# Designing a nanobody against a clostridial HPt domain-containing protein

Target, an HPt domain-containing protein from Clostridia: MEMCGAEKRRGHGRSGKSMNIAEFYQSLGVNVNDVLNRLRNEGLIKKYLLKFAEDSSFSDLEKAISEKNYQNAFRAAHTIKGICLNLELRSLSGPSVELTELLRSGAPQEDILVNAFREFAAVYRDVVEKLAELK

Starting binder, a 119-residue nanobody: QVKLEESGGGLVQAGRSLRLSCAASEHIDSFRLIGWFRQAPGKERESVAVIFKSGGSMSYADSVKGRFTISRDNAKKTLYLQMNSLKPEDTAVYYCAAGKTPDITDFSWGQGTQVTVSS

In silico complex, binder last:
Amino acid sequence: MEMCGAEKRRGHGRSGKSMNIAEFYQSLGVNVNDVLNRLRNEGLIKKYLLKFAEDSSFSDLEKAISEKNYQNAFRAAHTIKGICLNLELRSLSGPSVELTELLRSGAPQEDILVNAFREFAAVYRDVVEKLAELK
Amino acid sequence: QVKLEESGGGLVQAGRSLRLSCAASEHIDSFRLIGWFRQAPGKERESVAVIFKSGGSMSYADSVKGRFTISRDNAKKTLYLQMNSLKPEDTAVYYCAAGKTPDITDFSWGQGTQVTVSS
């Protein structure tokens, strides 16, 4: 049931639907039982997932890259990496490690960095969109 | 000490495909980063496609995304670039390059292979 003008249905997914933590991790291809066995506290995991969705580190990273402030970009990327690893955000973990390593020297090859950041940003936005549905 | 040798370039009509190969002196997974770069006449060299060590993550330049695919055969120590739907603007010398660190001044570079796409 599409609106006139094909682009209208591709706006932000602001449905009234919610998902629980198990459904969220399943959407990332992660077996929720493995996550719960390792992390052991569903309520605490949910708390930190919601904090990640509101965390400023992504916008800090984006701003720092645009300003070529690679020290600030490194700090932001390193923070995101730590969070993704701790929360089993596996679609983001690999890309975040690579961004951190590209930025570690303070003198990254700019076209490599920009291309890597674009790929990371697309995945990040998808994950945050899903987290907005977390109850 | 790392040796890289490209092959597979040539003259090709627009819309056609080429596959580039890069023979390395080491297994591909030993590099922090390995990929394809290109330099068109009068232009600066640019990154085309890169494989990162962690998880096999890959990135592509916007201009080639969806048309080019980077891949590797670690046992044969070979990196590939499948180039589909070639356009005249893809005309360039293509280089294979690899680094054990993210510092580009430490990258090893091949001698390059010419790709020329005619309309």

The target site is mostly helical. It combines nonpolar Leu102, Ile112 and Ala116 with acidic Glu98, Glu101 and Glu119, and the nanobody meets it with all three CDR loops and part of its framework. Numbering runs sequentially along each chain, not by an antibody scheme. Every structure and outcome here is computed, and none is measured.

## Step 1: F52Y+D103R

Problem: Binder Phe52, in CDR2, lies against target Glu98, Leu102, Ile112 and Ala116, while Asp103, in CDR3, has no steady partner. What happens with tyrosine and arginine in their places?

Solution: The pair brings a predicted gain and becomes the current lead. Tyr52 keeps target Glu98 and Ile112, and Arg103 grazes target Ser105. Binder Ser54 adds a hydrogen bond to Glu98, and binder Phe107 meets Ile112. Reversing a negative charge may suit this acidic site, but neither substitution can be credited alone.

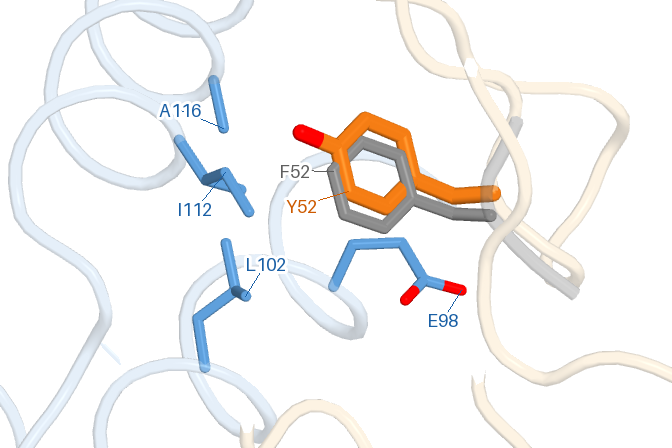
F52Y, with the old side chain gray, the new one orange, and target Glu98, Leu102, Ile112 and Ala116 blue. The close-ups each come from a single predicted structure, whose polar contacts are dashed; some don't hold up in repeat predictions, and the text doesn't count them.

## Step 2: K53H+S59Y

Problem: In CDR2, Lys53 brushes target Glu98 and Ser59 rests on target Asn115. How do histidine and tyrosine compare?

Solution: They cause a large predicted loss and are dropped. The binder can no longer be placed reliably, so its new contacts are unknown. Crowding at position 59 or lost charge at 53 could be responsible.

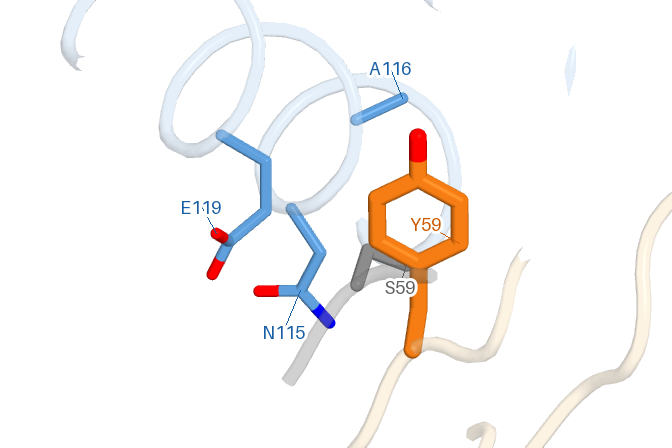
S59Y beside target Asn115, Ala116 and Glu119.

## Step 3: P102G

Problem: Binder Pro102, in CDR3, sits against target Leu102. What follows if it becomes glycine?

Solution: A predicted loss follows, so proline stays. Gly102 hardly reaches the leucine. Removing the ring probably costs both nonpolar contact and a restraint on the loop's shape.

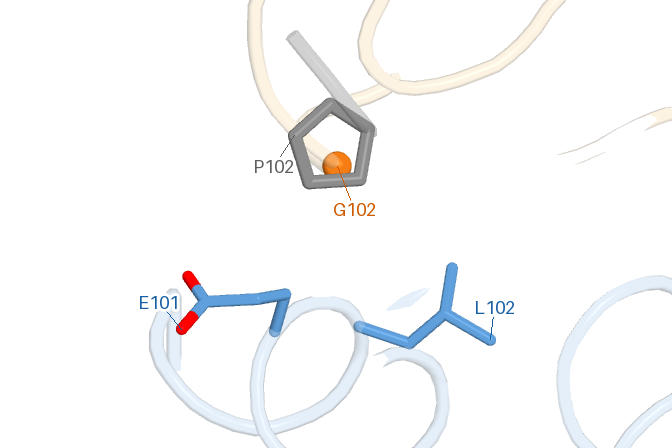
P102G beside target Glu101 and Leu102.

## Step 4: Y52N+I104E

Problem: Binder Tyr52 contacts target Glu98 and Ile112, and Ile104, in CDR3, leans on target Gln109. What do asparagine and glutamate do here?

Solution: The predicted loss is large, and the current lead stands. No dependable bound arrangement emerges. Asparagine gives up an aromatic surface and glutamate brings negative charge toward an acidic site, so either might be at fault.

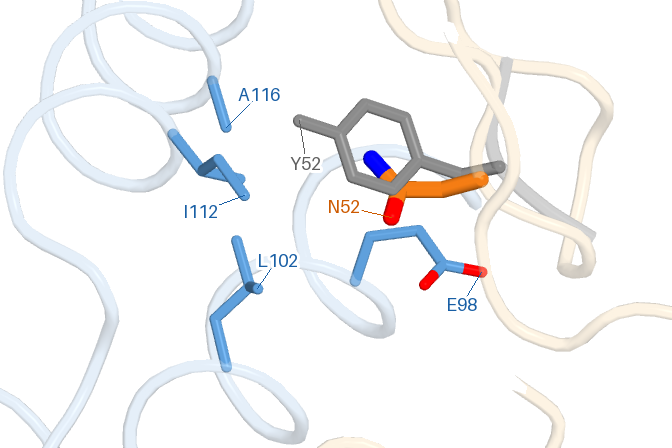
Y52N laid onto the earlier design's pose, with target Glu98, Leu102, Ile112 and Ala116.

## Step 5: R32F

Problem: Arg32, in CDR1, forms a salt bridge with target Glu98. What comes of exchanging it for phenylalanine?

Solution: This substitution yields a predicted gain and is carried forward. Phe32 settles against target Glu101 and Leu102. Binder Ser54 loses its contacts with Glu98, while binder Ser57 gains a hydrogen bond to it. Binder Tyr52 also reaches target Leu102, and binder Pro102 reaches target Glu101. The added packing seems to outweigh the lost polar interactions.

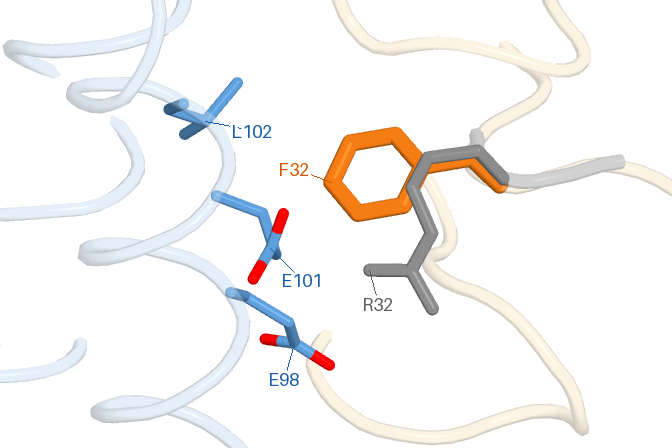
R32F beside target Glu98, Glu101 and Leu102.

## Step 6: I104P

Problem: Binder Ile104 rests on Gln109, in a loop of the target. How does proline fare in its place?

Solution: Proline gives a predicted gain and joins the current lead. It touches the same glutamine, so the contacts do not explain the difference. Its ring may hold CDR3 in a suitable shape.

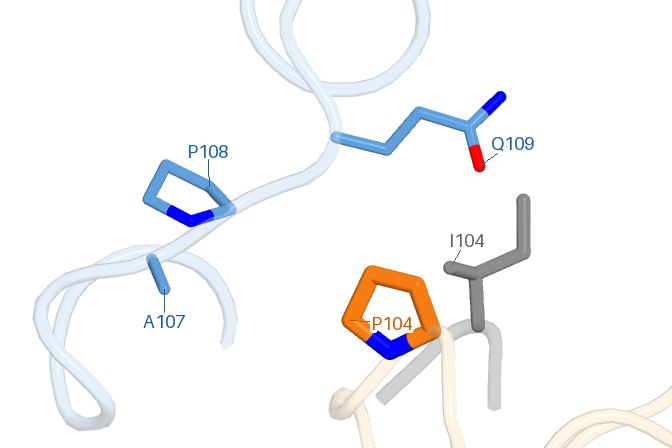
I104P beside target Ala107, Pro108 and Gln109.

## Step 7: G55V+P104L

Problem: Gly55, in CDR2, makes no lasting target contact, and binder Pro104 lies on target Gln109. What is the effect of valine and leucine?

Solution: A large predicted loss rules out the pair, and the binder's placement becomes uncertain. Glycine allows backbone turns that valine resists, and proline imposes a restraint that leucine lacks, so either loop may have changed shape.

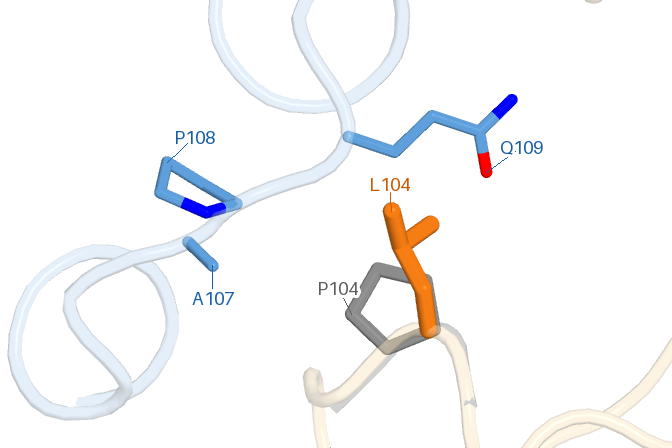
P104L beside target Ala107, Pro108 and Gln109.

## Step 8: S57K

Problem: Ser57, in CDR2, hydrogen-bonds to target Glu98. What happens when it becomes lysine?

Solution: The result is a large predicted loss, and serine is retained. There is no trustworthy pose to explain it. Despite the nearby target glutamates, a long, charged side chain may fit poorly here.

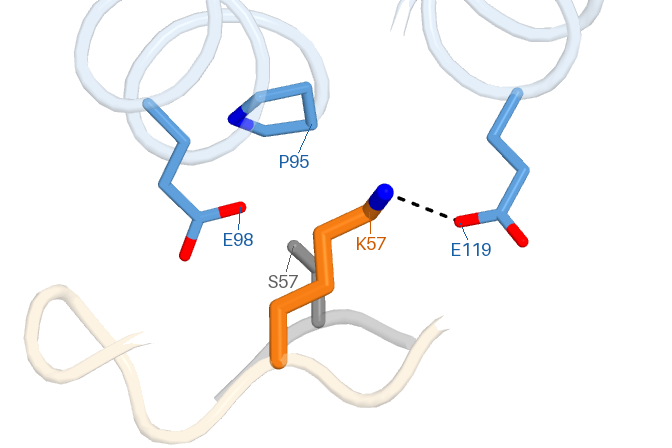
S57K beside target Pro95, Glu98 and Glu119.

## Step 9: G56K+R103N

Problem: Gly56, in CDR2, has no regular target partner, and binder Arg103 only skims target Ser105. How do lysine and asparagine affect the design?

Solution: The prediction is essentially unchanged, and neither is kept. Neither Lys56 nor Asn103 makes steady contact, which suggests that both sit at the margin of the interface.

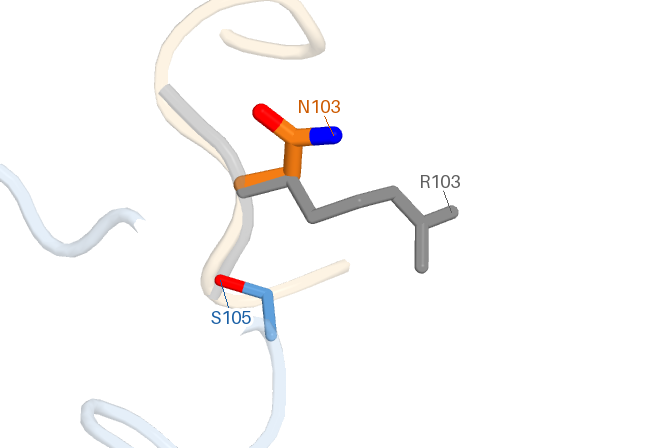
R103N beside target Ser105.

## Step 10: P102N

Problem: Binder Pro102 now lies against target Glu101 and Leu102. What does asparagine do there?

Solution: It produces a predicted loss and is set aside. Asn102 hydrogen-bonds to the backbone of target Glu101 but gives up the ring's packing. As with glycine, the likely cost is proline's nonpolar surface and rigidity.

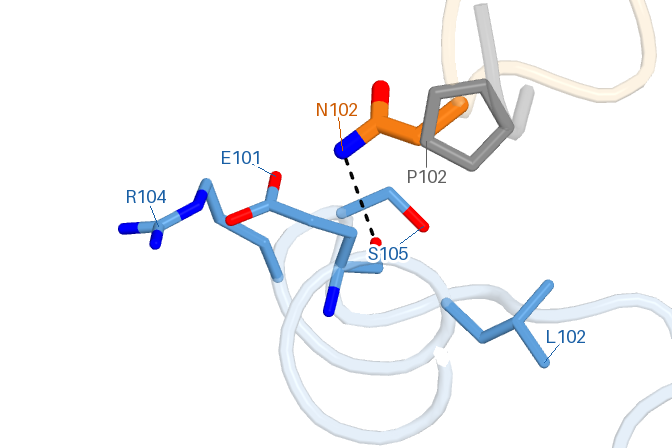
P102N beside target Glu101, Leu102, Arg104 and Ser105.

## Step 11: F32R+Y52F+S57F

Problem: Binder Phe32 touches target Glu101 and Leu102, binder Tyr52 touches target Glu98 and Leu102, and binder Ser57 hydrogen-bonds to Glu98. What if the first two revert to their starting residues and the third becomes phenylalanine?

Solution: Together they deliver a predicted gain and form the current lead. Arg32 recovers its salt bridge to Glu98, and Phe52 again covers target Glu98, Leu102, Ile112 and Ala116. Phe57 spreads across target Pro95, Glu98, Ala116 and Glu119. Binder Ser54 meets target Gly94 and regains its packing and backbone hydrogen bond with Glu98. The two rings plausibly cover more of the helical surface while leaving room for polar bonds, though no substitution is tested separately in this setting.

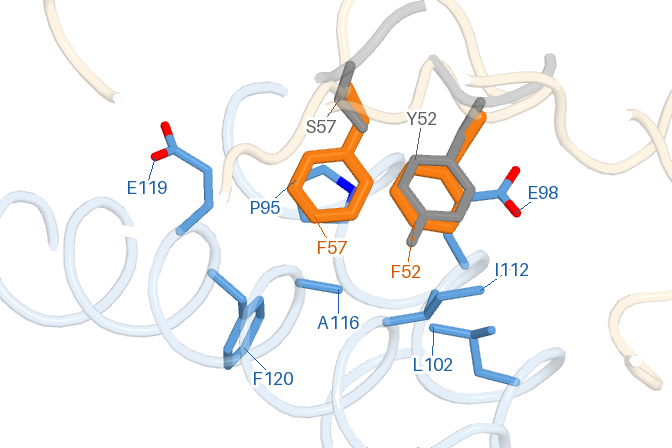
Y52F+S57F beside target Pro95, Glu98, Leu102, Ile112, Ala116, Glu119 and Phe120.

## Step 12: F52L

Problem: Binder Phe52 spans target Glu98, Leu102, Ile112 and Ala116. How does leucine, also nonpolar, compare?

Solution: Leucine incurs a large predicted loss, so phenylalanine remains. Leu52 keeps only Glu98, although binder Leu33 now reaches target Ile112. Nonpolar character alone appears insufficient, and the patch probably needs the breadth of an aromatic ring.

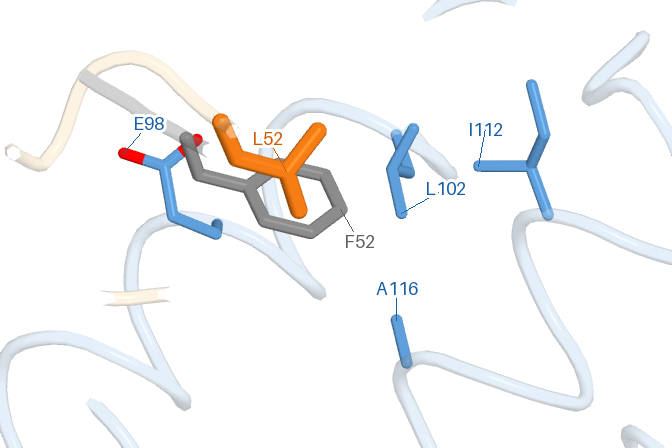
F52L beside target Glu98, Leu102, Ile112 and Ala116.

## Step 13: M58K

Problem: Met58, in CDR2, makes glancing contact with target Glu119. What comes of placing lysine there?

Solution: The design holds level in the prediction, and methionine stays. Lys58 likewise only grazes Glu119, while binder Arg32 adds packing against target Glu98. The new charge apparently finds no firm partner.

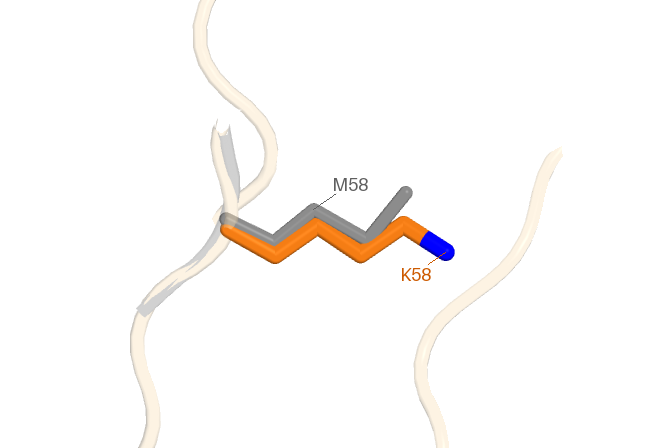
M58K, with no target residue near enough to be drawn.

## Step 14: M58H

Problem: Binder Met58 still just brushes target Glu119. What about histidine?

Solution: Neither a gain nor a loss is predicted, and the current lead is unchanged. His58 makes the same faint contact, suggesting that this side chain contributes little to the interface.

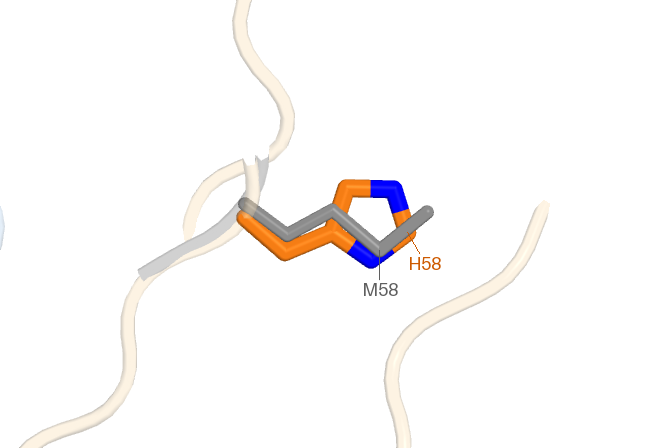
M58H, with no target residue close enough to appear.

## Step 15: L33M

Problem: Leu33, in CDR1, scarcely reaches target Leu102. How does the more flexible methionine fare?

Solution: The predicted outcome is about the same, and leucine is kept. Met33 rests on target Ile112, which binder Phe37, Phe52 and Phe107 already contact, so further packing may add little.

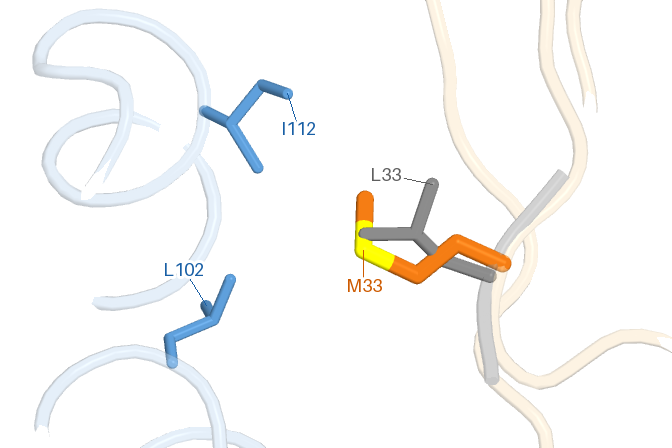
L33M beside target Leu102 and Ile112.

## Step 16: R103S

Problem: Binder Arg103 now lies against target Ser105. What happens when it is shortened to serine?

Solution: No appreciable change is predicted, and arginine remains. Ser103 has no steady target contact, implying that the arginine's contact is dispensable.

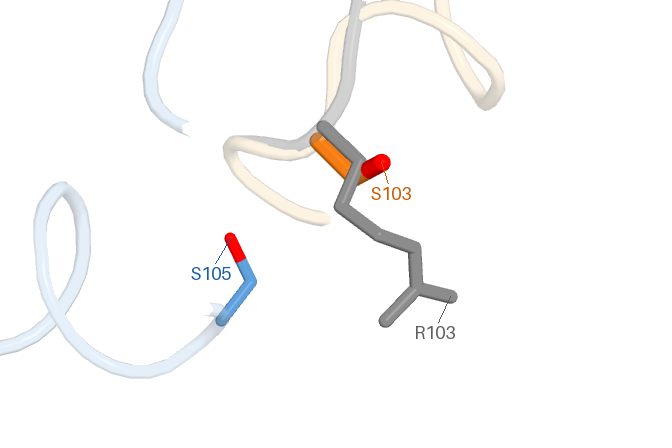
R103S beside target Ser105.

## The resulting design

The best design overall comes from step 11: QVKLEESGGGLVQAGRSLRLSCAASEHIDSFRLIGWFRQAPGKERESVAVIFKSGGFMSYADSVKGRFTISRDNAKKTLYLQMNSLKPEDTAVYYCAAGKTPRPTDFSWGQGTQVTVSS

It differs from the start by S57F+D103R+I104P and shows a large predicted gain over it, with a confidently modelled interface.

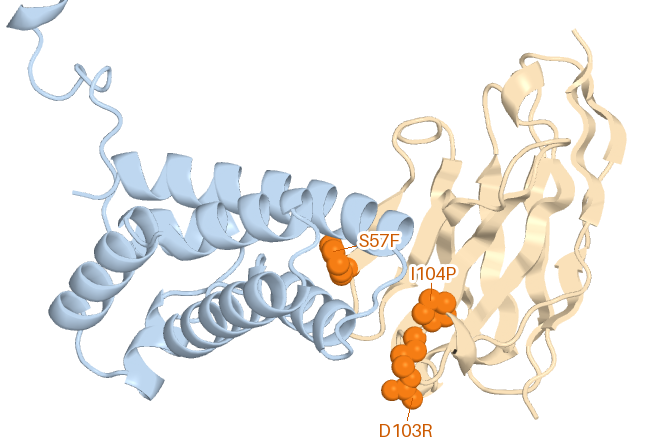
The whole final complex, with the target pale blue, the binder pale orange and the side chains that differ from the start as orange spheres.

## What this target wants from a binder

The predictions favor aromatic packing from CDR2 across the target's helices. Binder position 52 calls for a ring, with phenylalanine covering target Leu102, Ile112 and Ala116. Phenylalanine at 57 extends that cover to target Pro95 and Glu119, though its support comes from a combined step. Both rings also touch target Glu98, which takes a salt bridge from binder Arg32 and hydrogen bonds from binder Ser54. Position 32 may depend on its neighbors, since phenylalanine is preferred there alongside binder Tyr52 and Ser57.

In CDR3, the predictions favor proline at 102, against target Glu101 and Leu102, and at 104, against target Gln109. The framework supplies contacts that no step tests, including Phe37 with target Ile112, Ser47 with target Asp111 and Lys65 with target Glu119. Binder positions 33, 56, 58 and 103 tolerate the substitutions tried.

The binder changes to avoid are leucine at 52, lysine at 57, and glycine or asparagine at 102, along with the pairs K53H+S59Y, Y52N+I104E and G55V+P104L. Although the site is acidic, added lysines bring no predicted gain, and the models favor well-placed rings and a proline-restrained CDR3.